Biochemist: A lone tryptophan sits in a helix of our target, a DUF4351 domain-containing protein from Planktothrix agardhii. Our binder is a nanobody, numbered sequentially along its chain.

The target sequence is: MTQGRAEGRAEGRAEGRAEGRAEGIEIGQINLIKRQLKRQLGELNQSIEDSLSQLSSEQLSALAEAIFDFSSVGDLSSWLETNCPS

The starting nanobody is: QVQLAESGGGLVQPGGSLRLSCSASGGIDRFTNMGWYRQAPGKQRELVASIFLGLTGLTNYADSVKGRFTISRDNVEKRVYLEMNNLKPEDTAVYYCNAYRRGSHYWGQGTQVTVSS

The two are predicted to dock like this:
């Protein structure tokens, strides 16, 4: 009797978790990229941190590709100015 | 030594079109970005268009040229192009090809574009 109701609630929670997981993956991708940049380039100032948080999915994909060419924070700053102007 | 070579500049009437081309000695694949800047007499050089040379191919344009200019790359010819349509007198400038790699900017000699009735 209660099994069908529990299955319906489990299905609703699974949908909610799938949506929450997709949002968490996007936030996780931004945070992972920031950690990779800090590991490779050192401390990032707040202006750069804020710019990174505003990037679109396409811009983040391009940045993930470009990171291997960076040797300094200046390279990152130049890349953001060129490819992601406000 | 990296050398950039531009071509395609010239004199056109308002509303006309030009296609600029840029190549690099040794090819373009080593660069992170390539692009076009322009400098009119008495003004500061400004970014016109850029293309990220990774697979994503992200492009960016100055507001003044959006919808009229298109930057692209040709992987076979190893060139970057700027297709300029609906040209206006305010587009008159020397156009410079630029390439970027790890803190270094490389510049062409510039090609004159003149839009005049």
């Amino acid at each position: 009797m209660t099994q069908g109701r529990a299955e319906g609630r489990a299905e609703g929670r699974a949908e909610g978790r799938a949506e929450g997981r997709a949002e968490g993956i996007e936030i996780g991708q931004i945070n992972l990229i920031k950690r990779q940049l800090k590991r490779q380039l050192g401390e990032l100032n707040q202006s750069i941190e804020d710019s990174l948080s505003q990037l679109s999915s396409e811009q983040l994909s391009a940045l993930a590709e470009a990171i291997f060419d960076f040797s300094s924070v200046g390279d990152l700053s130049s890349w953001l100015e060129t490819n992601c102007p406000s | 030594q990296v050398q950039l070579a531009e071509s395609g500049g010239g004199l056109v009437q308002p509303g006309g079109s030009l296609r600029l081309s840029c190549s690099a000695s040794g090819g373009i694949d080593r660069f992170t970005n390539m692009g076009w800047y322009r400098q009119a007499p008495g003004k500061q050089r400004e970014l016109v268009a850029s293309i990220f040379l990774g697979l994503t191919g992200l492009t960016n344009y100055a507001d003044s040229v959006k919808g009229r200019f298109t930057i692209s790359r040709d992987n076979v010819e190893k060139r970057v192009y700027l297709e300029m349509n609906n040209l206006k007198p305010e587009d008159t400038a020397v156009y410079y090809c630029n390439a970027y790699r790890r803190g270094s900017h490389y510049w062409g000699q510039g090609t004159q574009v003149t839009v005049s009735s």

Structural biologist: That tryptophan is the target's Trp79, in a largely helical site with several acidic residues. Every structure and binding outcome here comes from prediction, not measurement. Each candidate is compared with the template, meaning the best design so far.

Biochemist: Does H105N, in CDR3, gain or lose affinity?

Structural biologist: It gains a great deal of predicted affinity and becomes the template. Neither His105 nor the new asparagine makes a lasting contact with the target, so the interface offers no explanation.

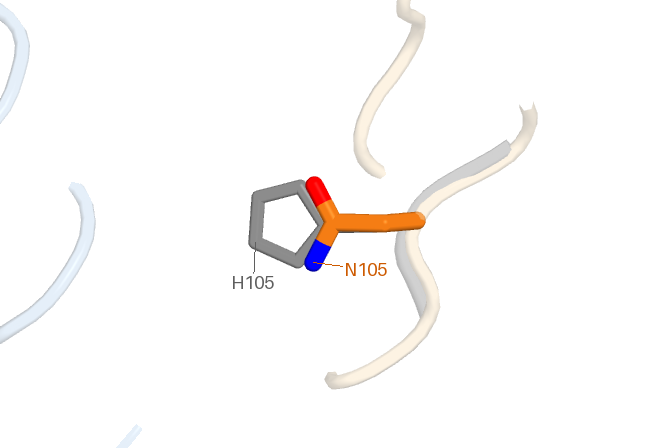
H105N, with no target residue near enough to draw; close-ups show the old side chain in gray, the new in orange and target residues in blue. These views use one predicted model apiece and draw its polar contacts as dashes; a bond that most other predictions lack is treated as absent in the text.

Biochemist: Would S50F, in CDR2, be a step backward?

Structural biologist: Yes, modelled binding worsens sharply. Ser50 only grazes the target's Thr82, and with phenylalanine there is no reliable docking. There may be too little room for a ring.

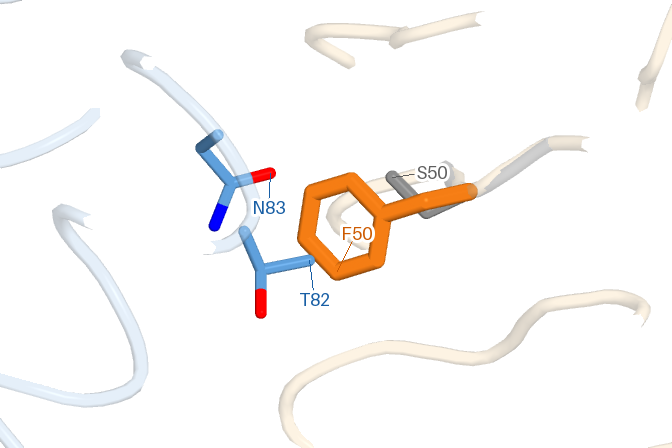
S50F overlaid on the earlier design's pose, with target Thr82 and Asn83.

Biochemist: Would F52I, also in CDR2, raise or lower binding?

Structural biologist: Lower it greatly, the prediction says. Phe52 rests against the target's Ala62, Glu65, Ala66 and Trp79, while the isoleucine candidate finds no convincing placement. Isoleucine is hydrophobic too, but its shorter, branched shape probably cannot cover that patch as a flat ring does.

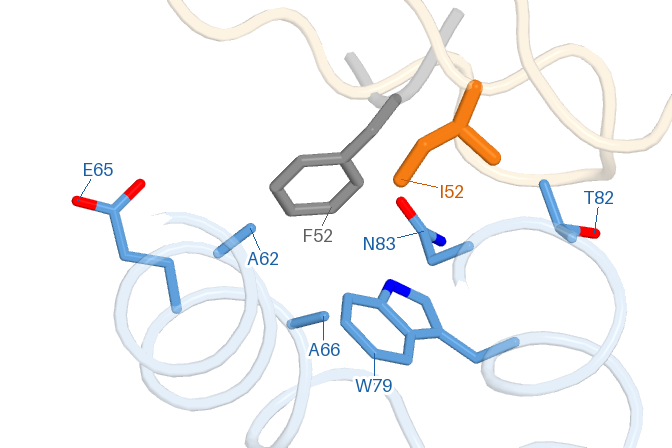
F52I among target Ala62, Glu65, Ala66 and Trp79.

Biochemist: What does G54N do to affinity in that loop?

Structural biologist: The computed loss is large. Gly54 just brushes the target's Glu65, yet asparagine leaves the binding mode uncertain. Perhaps the loop needs glycine's backbone freedom or its small size.

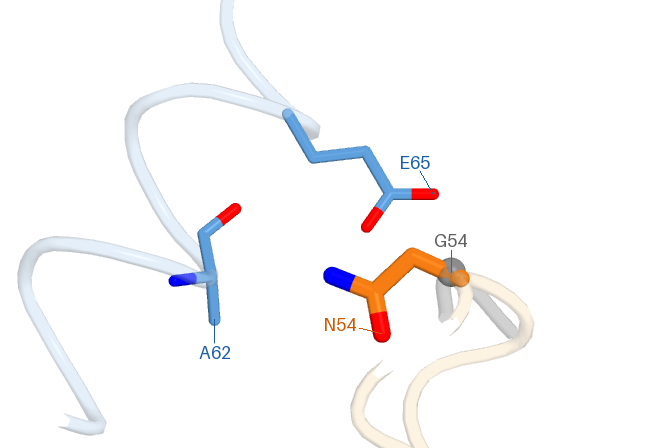
G54N superimposed on the earlier design's pose, near target Ala62 and Glu65.

Biochemist: Is R102S, in CDR3, a step forward or back?

Structural biologist: Back, with plainly weaker predicted binding. Arg102 hydrogen-bonds to the backbone of the target's Phe68 and Asp69 and lies against Asp69 and Ser71. Serine, presumably too short to do the same, only skims Asp69 and Asp75. The binder's Thr32 also trades its hydrogen bond to Asp69 for simple packing.

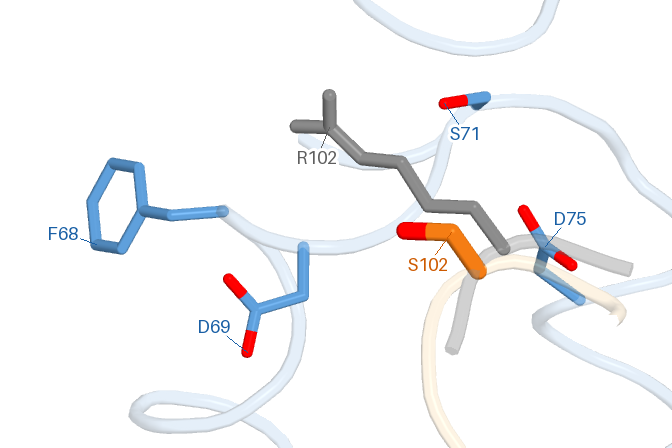
R102S with target Phe68, Asp69, Ser71 and Asp75.

Biochemist: Should G103Y, next door, raise or lower binding?

Structural biologist: It is expected to lower it severely. The backbone of Gly103 hydrogen-bonds to the target's Asp75, and the tyrosine candidate has no dependable fit. A bulky side chain may prevent that close approach.

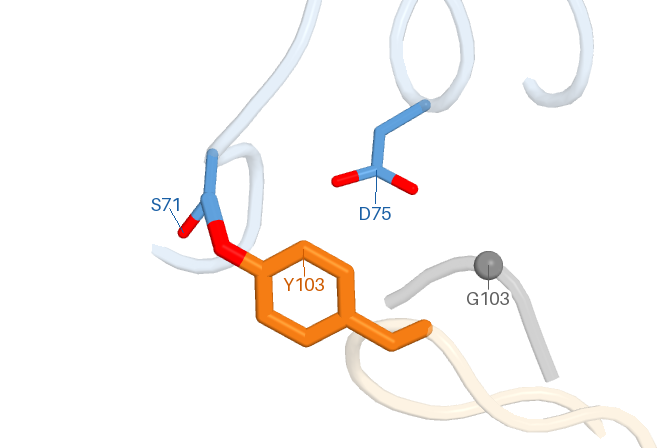
G103Y beside target Ser71 and Asp75.

Biochemist: Does T32S, in CDR1, gain or lose affinity?

Structural biologist: It loses heavily in the model. Thr32 hydrogen-bonds to the target's Asp69, but serine holds no stable contact despite keeping a hydroxyl. CDR3 changes its grip too: Arg101 gains a salt bridge to Asp69 and Arg102 a hydrogen bond to the target's Ser71. Meanwhile the binder's Tyr100 and Gly103 lose their bonds to Asp75, and Tyr100 leaves the target's Ser78. Threonine's methyl group may help orient the hydroxyl.

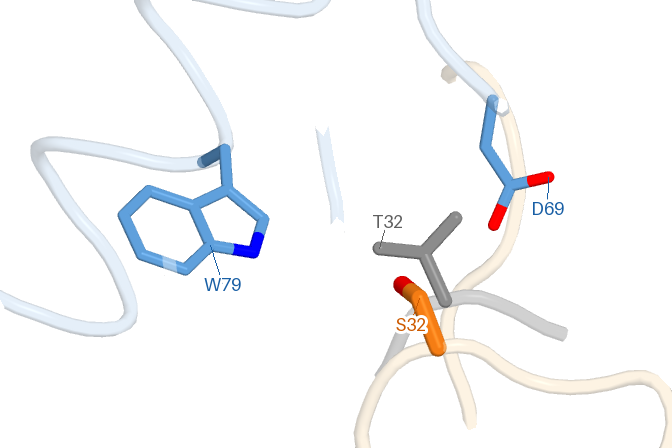
T32S with target Asp69 and Trp79.

Biochemist: Would G103K be a step backward?

Structural biologist: Yes, a big one in predicted binding. Lysine might look suited to the target's Asp75, but in place of glycine's backbone hydrogen bond we get no credible complex. Together with tyrosine, that suggests a limit on space or backbone shape that a positive charge cannot overcome.

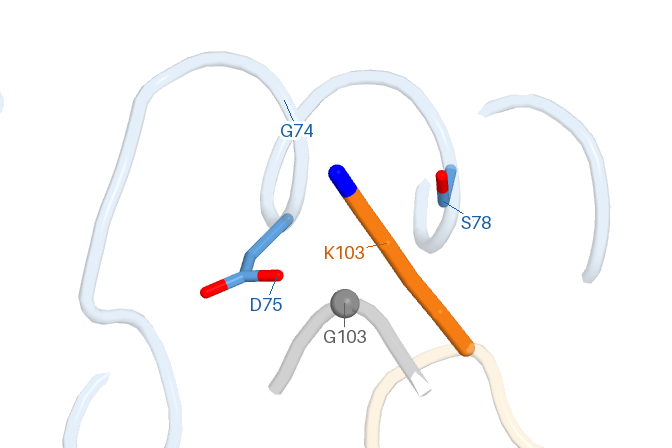
G103K near target Gly74, Asp75 and Ser78.

Biochemist: Would L53M, in CDR2, raise or lower binding?

Structural biologist: Raise it clearly, by the prediction, so it joins H105N in the template. Neither leucine nor methionine engages the target steadily, and the binder's Leu55 stops packing against the target's Glu65. The contacts do not account for the gain.

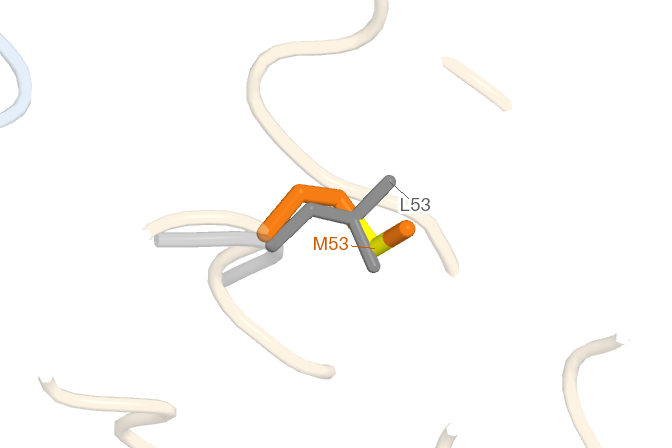
L53M, with no target residue close enough to show.

Biochemist: How does affinity fare with N33S, in CDR1?

Structural biologist: Computed affinity drops steeply. Asn33 hydrogen-bonds to the target's Asn83, and the serine candidate cannot be placed with confidence. Serine likely lacks the reach and the paired donor and acceptor of an amide.

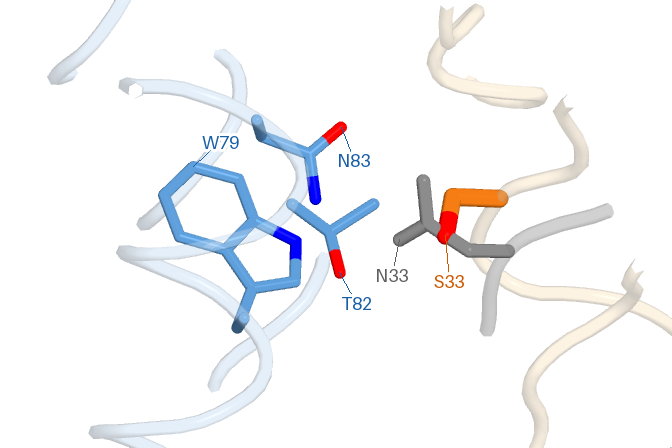
N33S with target Trp79, Thr82 and Asn83.

Biochemist: Is L58G, in CDR2, a step forward or back?

Structural biologist: A long way back for modelled binding. Leu58 nestles against the target's Glu58, Gln59, Ala62 and Asn83. Glycine has no side chain to fill that space, which probably explains why no trustworthy arrangement emerges.

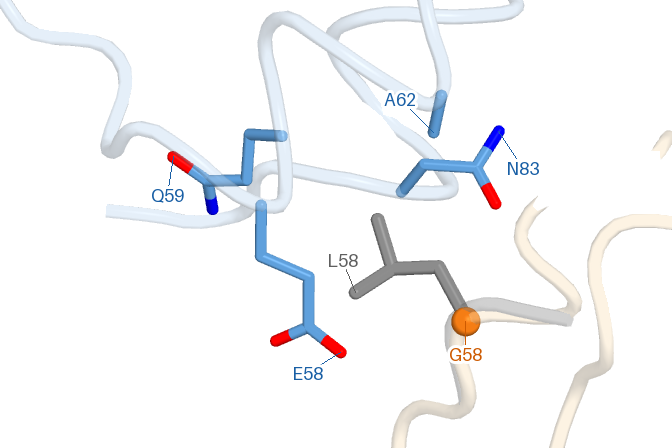
L58G laid over the earlier design's pose, with target Glu58, Gln59, Ala62 and Asn83.

Biochemist: With Met53 now in the template, does T32S raise or lower binding?

Structural biologist: Again it is predicted to lower it greatly. Threonine's hydrogen bond to the target's Asp69 dwindles to a glancing touch. The binder's Ser50 gains a bond to the backbone of the target's Thr82, apparently without compensating. The side effects differ between the two backgrounds, but both lose the bond from position 32.

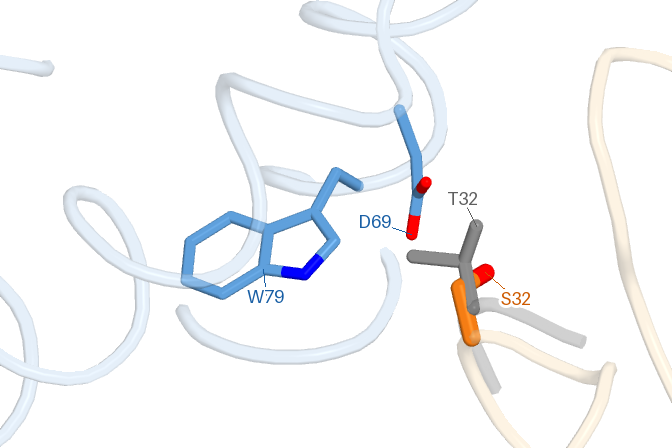
T32S in the updated template, beside target Asp69 and Trp79.

Biochemist: Does L55P, in CDR2, gain or lose affinity?

Structural biologist: It makes a clear predicted gain and is carried into the template. Leu55 has a backbone hydrogen bond to the target's Glu65. Proline, which has no backbone NH to donate, packs against that residue instead. Its ring may also stiffen the loop in a useful shape.

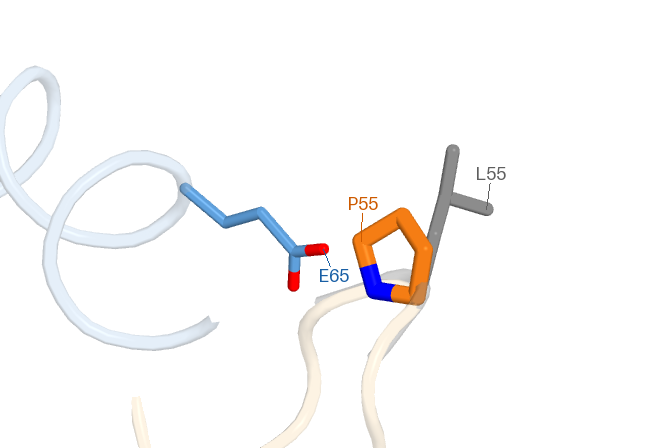
L55P next to target Glu65.

Biochemist: Would T32H be a step backward?

Structural biologist: Yes, computed binding is much worse. Histidine keeps the hydrogen bond to the target's Asp69 and adds packing on Asp69 and Phe70, while the binder's Asn33 gains contact with the target's Thr82. But our Arg102 loses its bond to the Phe68 backbone and its packing on Asp69. The ring may disturb the arginine, so the hydrogen bond alone seems insufficient here.

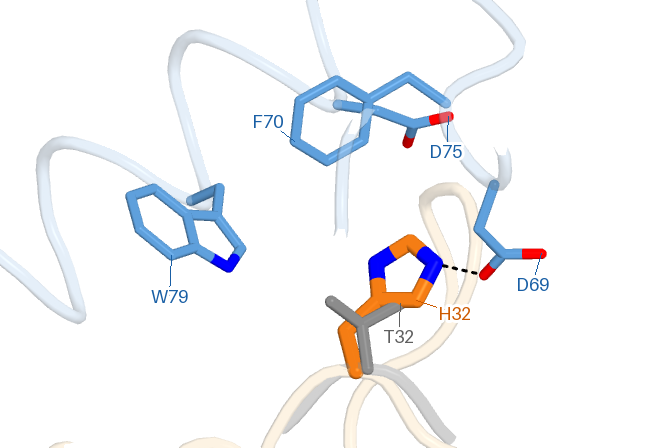
T32H with target Asp69, Phe70, Asp75 and Trp79.

Biochemist: Should L58F raise or lower binding?

Structural biologist: Lower it substantially, according to the model. Leucine's packing against the target's Glu58, Gln59, Ala62 and Asn83 gives way to an unresolved binding mode. Since glycine also fares badly, this spot seems to need a side chain of about leucine's size and shape.

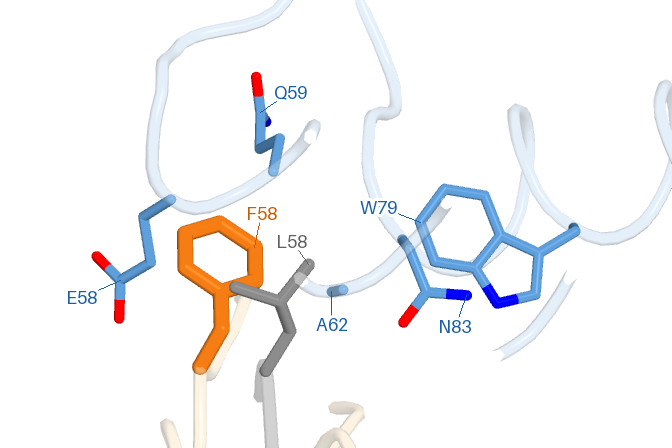
L58F among target Glu58, Gln59, Ala62, Trp79 and Asn83.

Biochemist: Does Y100L, in CDR3, gain or lose affinity?

Structural biologist: It loses much of its predicted affinity. Tyr100 hydrogen-bonds to the target's Asp75 and leans on Ser78, whereas leucine, with no hydroxyl, hardly reaches Ser78 and Thr82. The binder's Thr32 and Arg102 lose their bonds to Asp69 and Phe68 respectively, and Arg102 stops packing on Asp69. New contacts from our Asn33 to Thr82 and Arg102 to Ser71 don't appear to make up for it. Tyrosine may steady this whole network.

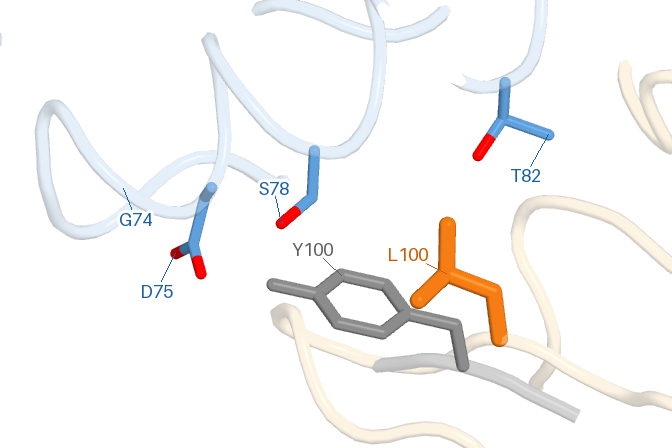
Y100L with target Gly74, Asp75, Ser78 and Thr82.

Biochemist: Which design comes out best overall?

Structural biologist: The template carrying H105N, L53M and L55P. Its interface is confidently modelled, and it is predicted to bind far better than the start.

Its sequence is: QVQLAESGGGLVQPGGSLRLSCSASGGIDRFTNMGWYRQAPGKQRELVASIFMGPTGLTNYADSVKGRFTISRDNVEKRVYLEMNNLKPEDTAVYYCNAYRRGSNYWGQGTQVTVSS

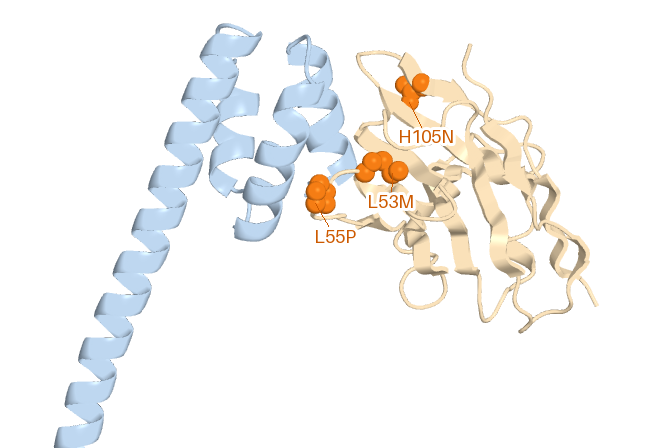
The final complex, with the target in pale blue, the binder in pale orange and side chains that differ from the start as orange spheres.

Biochemist: So what does this target want from a binder?

Structural biologist: The predictions favor closely fitted hydrophobic side chains in CDR2: an aromatic Phe52 against the target's Ala62, Ala66 and Trp79, a medium-sized Leu58 beside Ala62, and Pro55 on Glu65. Around them, they favor polar groups with the right reach: the binder's Thr32 to Asp69, Asn33 to Asn83, Tyr100 to Asp75, and Arg102 to the backbone of Phe68 and Asp69.

In the final model, our Thr56 also bonds to Glu65, Asn60 to the backbone of Thr82 and Asn83, and Arg101 forms a salt bridge with Asp69, though no replacement tests those positions. Asn105 and Met53 are favored without steady target contacts.

The predictions argue against adding bulk at the binder's Ser50, Gly54 or Gly103, shortening its polar anchors, resizing Thr32 or Leu58, or swapping the rings of Phe52 and Tyr100 for aliphatic side chains.